# Tuning an antibody Fv against ribosomal protein uS17c

The target is small ribosomal subunit protein uS17c from Oomycota, possibly just one domain of it.

Target sequence: MKPFFGKIVSNKMQKSVLVEVARIVKDPKYGKYYKKTKKFMAHDEENVCNIGDFVRLSPTRPLSKRKRWNVEEITRKAEV

Starting Fv: VH: EVKLEESGGGLVQPGGSMKLSCAASGFKFKYFKMDWVRQSPEKGLEWVAEIDLEKNDYATNYAESVKGRFTISRDDSRSVVYLQMNNLKPEDTGIYYCTGGWRFYWGQGTTLTVSS VL: DIVLTQSPASLAVSLGQRATISCRASESLDNDIQTYLNWFQQKAGQPPKFLIYAAANLNSGVPARFSGSGSGTDFSLIIHPVEEDDTAVYFCQQSYDTPTTFGGGTKLEIK

Structure prediction before any mutation:
Amino acid sequence: MKPFFGKIVSNKMQKSVLVEVARIVKDPKYGKYYKKTKKFMAHDEENVCNIGDFVRLSPTRPLSKRKRWNVEEITRKAEV
Amino acid sequence: EVKLEESGGGLVQPGGSMKLSCAASGFKFKYFKMDWVRQSPEKGLEWVAEIDLEKNDYATNYAESVKGRFTISRDDSRSVVYLQMNNLKPEDTGIYYCTGGWRFYWGQGTTLTVSS
Amino acid sequence: DIVLTQSPASLAVSLGQRATISCRASESLDNDIQTYLNWFQQKAGQPPKFLIYAAANLNSGVPARFSGSGSGTDFSLIIHPVEEDDTAVYFCQQSYDTPTTFGGGTKLEIK
């Protein structure tokens, strides 16, 4: 699987973050654009990510039913 | 604020060597993968090298045009990334940018001229 | 390596009008999670500035008159209305495969 990046939207759980990935897609029938989002649970071993950070995720073996991704790096820090 | 500041560029003869440095501040440097990207009128923007985090053993990758001649390294305690360039060629001439975070952050660049 | 071909090479647009810059990739930049096409702006004497990630998402601080569209191999950067501050060279860039590659650039001038 190819790594991807997204925005941290929750860091409430120990060593875990919720990452949102957004795409803009065109409705082929009507030509309108809409936002399609998906959320991924990822492992943050050192609890270093903040809400609003952008991170790169990589695949890992399942750490739980939903947690199959690692935070590999922070790509952009949250804006103040 | 995020800041990347390159240094070490200049004029060098073909076959020579040069070491670039990039000082980073305003972010948690050790959690960011770092790259060098160069720009010339002839080739435009060209990715040169990358270096990963300590947790990935500081793994490196290089553009084919520089492989074997250039070495990227980093010092997380000083928040600096380096580019050692050996056996320089005229086609290596350009502005060298330090970049981080999958190219979200860029420095101002340092100019390398390889000329007789 | 993935080749990005931009068109036109240069473009002159009247103040307040629409500028459209095209980028074509030699192979698809999509998977089922993300599109790996970005746009950069470079003004004379400055480093590139990140404008748009994942084909259509504006970077923070980028004015809403910039927009991106496209998928697969065909992408566009749209500036409407064009302002004098938009004089720059615009590059597309892919992060789908290593090595990451850039388009050749499109120079935008305000006439």

All structures and binding changes here are computed from predicted interfaces, not measured. Binder residues carry H: (heavy chain) or L: (light chain), target residues have no prefix, and numbering is sequential along each chain.

In the starting design, the heavy loops lie along target residues V71 to K77, with H:W102 reaching across to F5 and R56. The light chain covers the N-terminal stretch from K2 to F5. Each trial is compared with the incumbent, the best design so far.

## Trial 1: H:32

Mutating F to Y at position H:32, in CDR-H1, leaves the score about level. Both rings pack against I74 and T75, and the added hydroxyl hydrogen-bonds to the K77 backbone. That bond brings no evident gain here, and the starting design remains the incumbent.

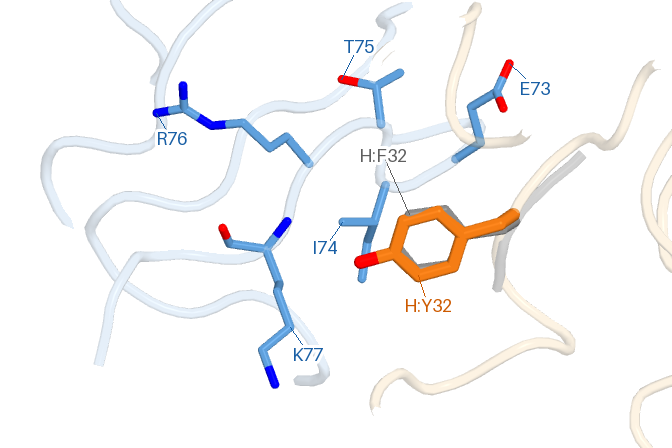
F to Y at H:32 beside I74, T75 and K77, with the old side chain gray, the new one orange and target residues blue. Only one of the repeated predictions is pictured each time, with dashes for its possible hydrogen bonds; the description keeps to bonds found in a majority of the models.

## Trial 2: H:102 and L:34

W to Y at position H:102, with Q to I at position L:34, scores far below the incumbent. Originally, the CDR-H3 tryptophan rests on F5 and R56, while the CDR-L1 glutamine touches F4 and F5 and bonds to the F5 backbone. The variant has no reliable pose and is dropped. A smaller ring or the missing amide could be responsible.

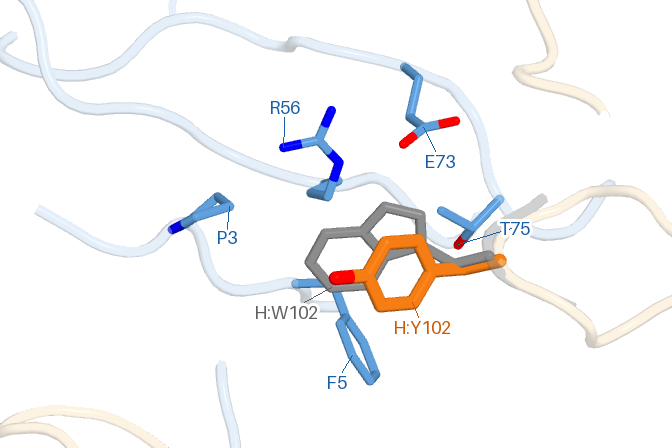
W to Y at H:102, with P3, F5, R56, E73 and T75.

## Trial 3: L:33

I to Y at position L:33, in CDR-L1, is computed to be strongly favorable and gives a new incumbent. Isoleucine touches F4, F40 and W69, whereas tyrosine touches only F4. Elsewhere, H:G26 gains a backbone hydrogen bond to K77, and H:K33 no longer sits near the like-charged R56, although H:D52 approaches E73. Aromatic pairing with F4 or a resettled interface may help, but the contacts do not clearly explain so large a gain.

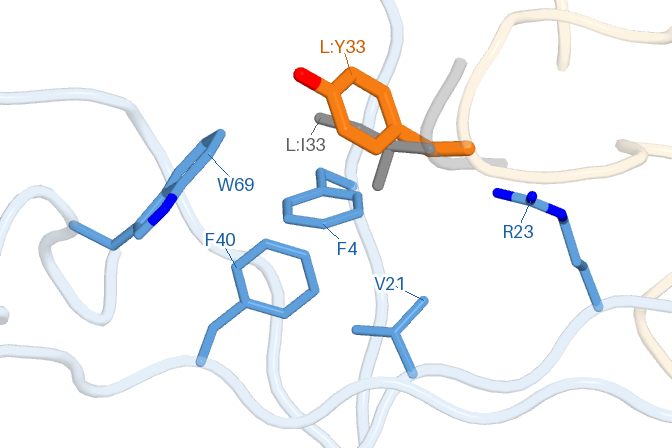
I to Y at L:33, with F4, F40 and W69.

## Trial 4: L:53

Y to D at framework position L:53 is superior by the score and is carried forward. A ring lying against F54 and R76 gives way to a carboxylate that forms a salt bridge with R76, and L:F50 now packs on that arginine too. Charge pairing plausibly outweighs the lost ring contact.

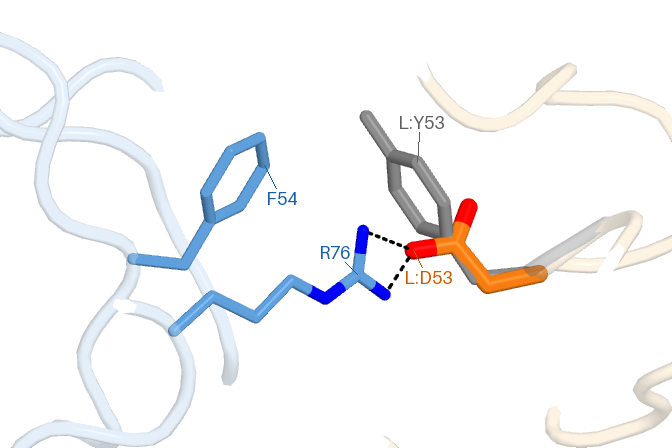
Y to D at L:53, with F54 and R76.

## Trial 5: H:105 and L:54

Combining Y to V at position H:105 with A to S at position L:54 is far inferior by the score, so the incumbent stands. The CDR-H3 tyrosine packs against R76 and bonds to the K77 backbone; valine keeps neither contact. In CDR-L2, serine merely grazes I24, where alanine has no stable contact. Losing the tyrosine is the likelier cause, though neither mutation is tested alone.

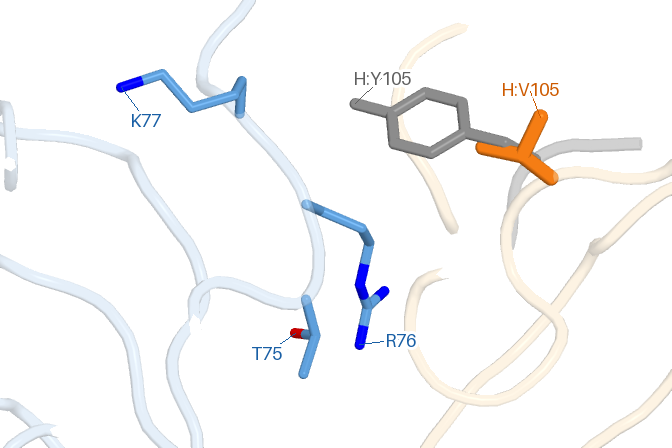
Y to V at H:105, with T75, R76 and K77.

## Trial 6: L:96 and L:97

Y to F at position L:96 and D to P at position L:97 together score about even with the incumbent and are not kept. In this CDR-L3 pair, phenylalanine packs on K2 and P3 but lacks the earlier backbone bond to K2, and proline gives up the salt bridge to K2. These polar links seem dispensable, unless the new packing compensates.

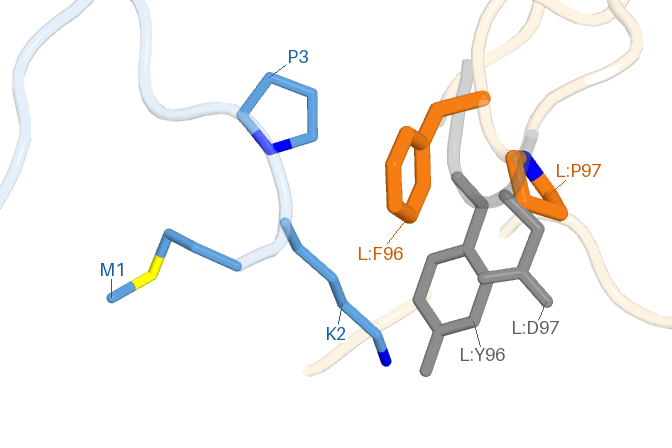
Y to F at L:96 and D to P at L:97, with M1, K2 and P3.

## Trial 7: H:33

K to W at position H:33, in CDR-H1, is computed to be highly unfavorable and is rejected. Lysine lies against E73, whereas the tryptophan variant cannot be placed with confidence. A rigid, bulky ring probably suits this acidic neighbor less than a flexible, positive side chain does.

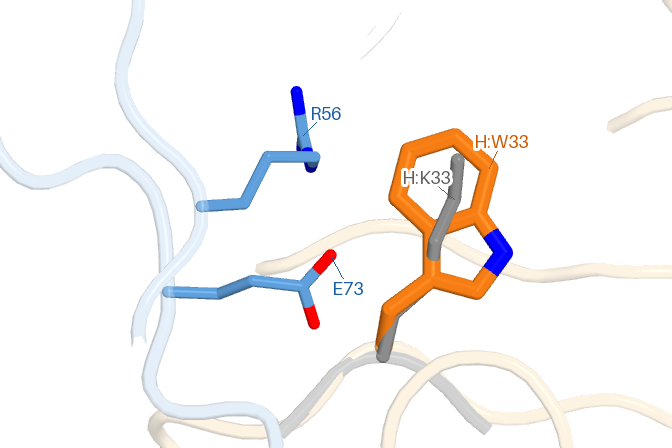
K to W at H:33, with R56 and E73.

## Trial 8: H:102 and L:34

With W to V at position H:102 and Q to W at position L:34, the design scores below the incumbent and is set aside. In the incumbent, H:W102 spans P3, F5, R56, E73 and T75 and hydrogen-bonds to E73; valine reaches only F5. The new L:W34 packs on F4, F5 and V21 but forfeits glutamine's bond to the F5 backbone. Its added packing apparently cannot offset the combined losses.

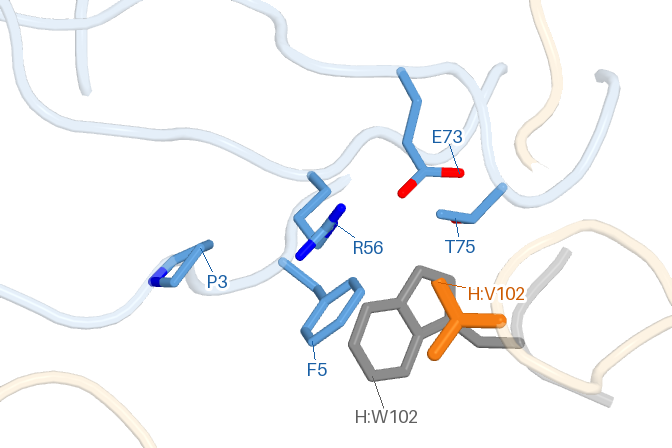
W to V at H:102, with P3, F5, R56, E73 and T75.

## Trial 9: H:55 and L:59

K to L at position H:55, alongside N to Y at position L:59, falls far below the incumbent in score and is discarded. The CDR-H2 lysine bonds to the backbone of V71 and E72, while the CDR-L2 asparagine only brushes R76. Leucine cannot make those bonds, and tyrosine might crowd R76, but without a dependable pose the cause stays open.

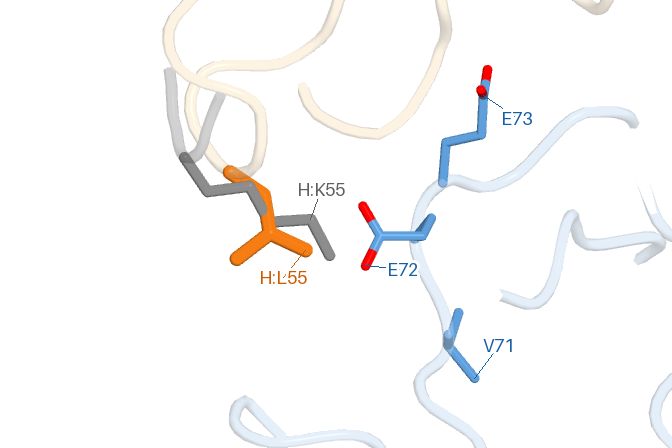
K to L at H:55, with the variant laid onto the earlier design's pose beside V71, E72 and E73.

## Trial 10: L:36

Changing Y to N at position L:36, in CDR-L1, is inferior by the score, and tyrosine stays. Asparagine preserves the hydrogen bond to the P3 backbone but loses the packing against K2, P3 and F5. The ring's broad surface seems to matter beyond the bond it carries.

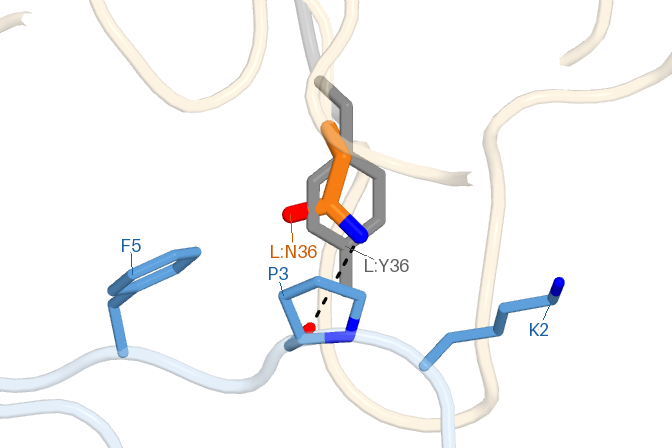
Y to N at L:36, with K2, P3 and F5.

## Trial 11: H:32 and L:32

F to Y at position H:32, joined by D to Y at position L:32, scores above the incumbent and replaces it. H:Y32 keeps the packing on I74, T75 and R76 and adds a bond to the K77 backbone. In CDR-L1, L:Y32 just skims R23, and the backbone hydrogen bond there disappears. The heavy mutation alone is neutral in trial 1, but on a different background, so the gain belongs to the pair.

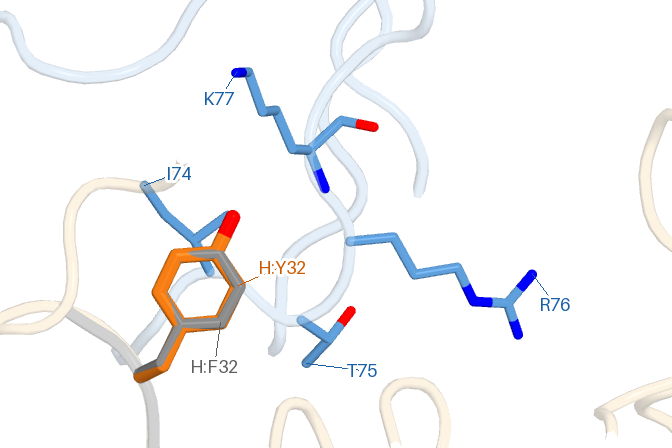
F to Y at H:32, with I74, T75, R76 and K77.

## Trial 12: L:36

Y to K at position L:36 is computed to be very unfavorable and is not adopted. Lysine still touches P3 and bonds to its backbone, but loses K2 and F5. As with asparagine, the missing ring probably hurts, and a positive charge near K2 may add to the cost.

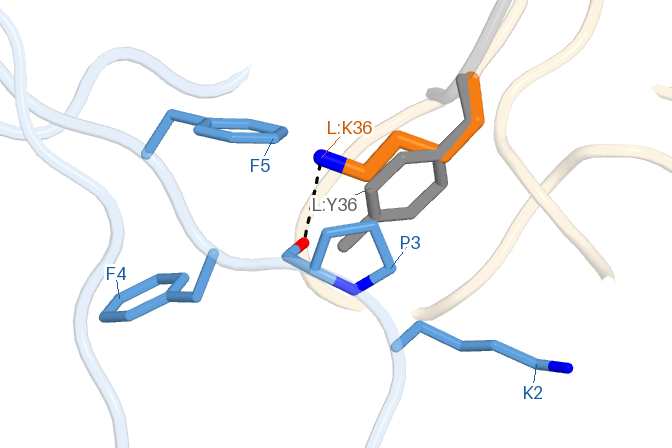
Y to K at L:36, with K2, P3, F4 and F5.

## Trial 13: H:104

F to Y at position H:104, in CDR-H3, makes little difference to the score, so phenylalanine remains. Either ring packs against R76, and the hydroxyl finds no hydrogen-bond partner on the target.

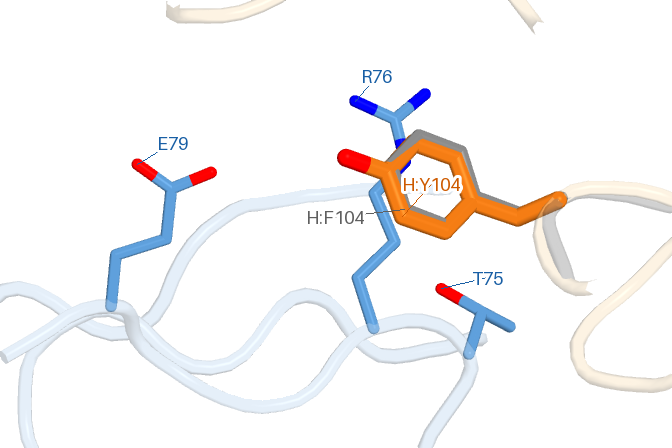
F to Y at H:104, with T75, R76 and E79.

## Trial 14: L:96

Y to W at position L:96 scores roughly on a par with the incumbent, which is retained. Tryptophan repeats both the packing on K2 and the backbone bond to it. The site appears to accept a larger ring without rewarding it.

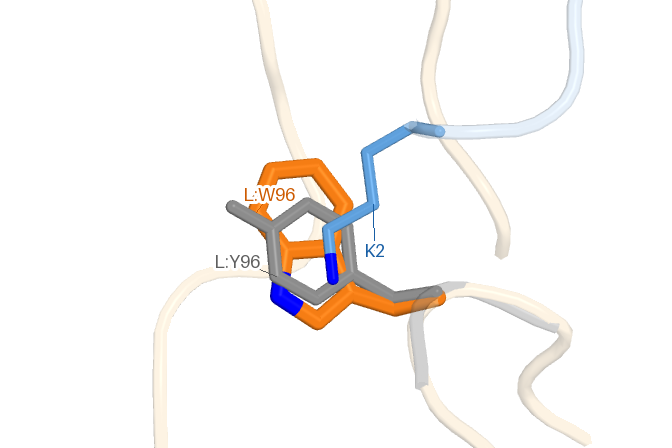
Y to W at L:96, with K2.

## Trial 15: L:36 and L:96

Pairing Y to S at position L:36 with Y to W at position L:96 is markedly inferior by the score and is dropped. No trustworthy pose emerges to show what becomes of the contacts with K2, P3 and F5. Since L:W96 alone is neutral on this incumbent, serine is the probable cause, in keeping with the other losses of the L:36 ring.

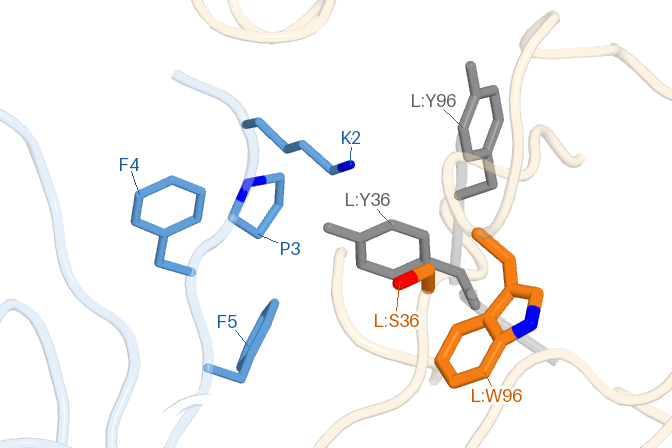
Y to S at L:36 and Y to W at L:96, with K2, P3, F4 and F5.

## Trial 16: L:31 and L:34

N to D at position L:31 plus Q to N at position L:34, both in CDR-L1, scores far below the incumbent and is rejected. Beforehand, L:N31 lightly touches K2 and L:Q34 bonds to the F5 backbone. The shorter amide may fail to reach F5, but the variant's pose is too uncertain to tell, and the new charge could also contribute.

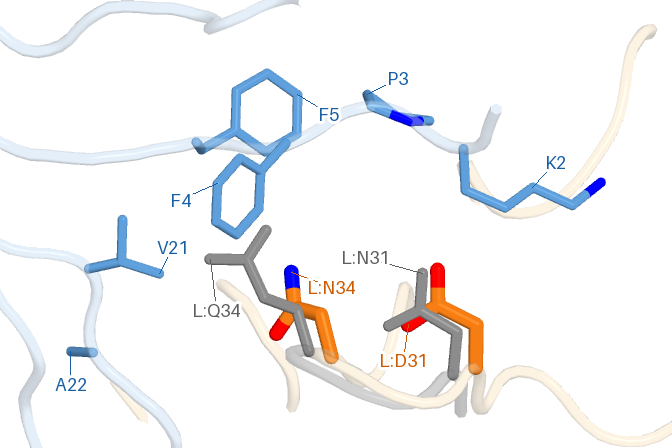
Q to N at L:34 and N to D at L:31, with the variant laid onto the earlier design's pose beside K2, F4 and F5.

## What this target wants

The best design comes from trial 11 and carries H:Y32, L:Y32, L:Y33 and L:D53. It scores far above the start, with a confidently predicted interface.

Final Fv: VH: EVKLEESGGGLVQPGGSMKLSCAASGFKFKYYKMDWVRQSPEKGLEWVAEIDLEKNDYATNYAESVKGRFTISRDDSRSVVYLQMNNLKPEDTGIYYCTGGWRFYWGQGTTLTVSS VL: DIVLTQSPASLAVSLGQRATISCRASESLDNYYQTYLNWFQQKAGQPPKFLIDAAANLNSGVPARFSGSGSGTDFSLIIHPVEEDDTAVYFCQQSYDTPTTFGGGTKLEIK

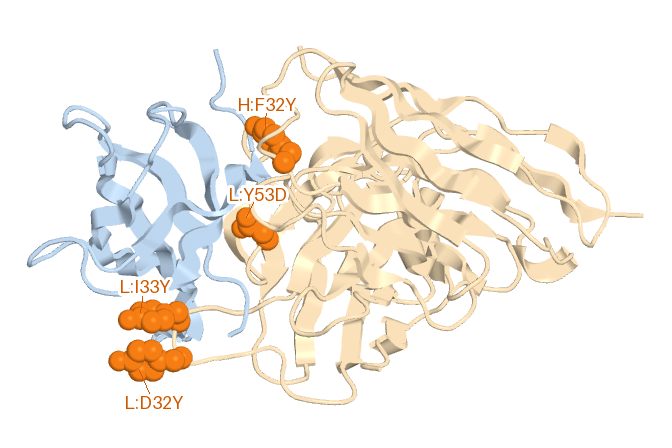
The whole final complex, with the target pale blue, the binder pale orange and side chains that differ from the start as orange spheres.

At the target's N-terminus, the predictions favor aromatic cover: L:Y33 against F4, and L:Y36 across K2, P3 and F5. Along the C-terminal strand, they favor flexible, positive H:K33 beside E73 and acidic L:D53 paired with R76.

Evidence from paired mutations also supports a large ring at H:102 bridging the two regions, and side chains that reach the target's backbone: L:Q34 to F5, H:K55 to V71 and E72, and H:Y32 and H:Y105 to K77. H:Y31 contacts E46, V48 and I74 but is untested. H:104 and L:96 tolerate the aromatic swaps tried.

The predictions argue against removing the L:36 ring or putting tryptophan at H:33 and, less directly, against shrinking H:102 or H:105 or replacing L:Q34 or H:K55.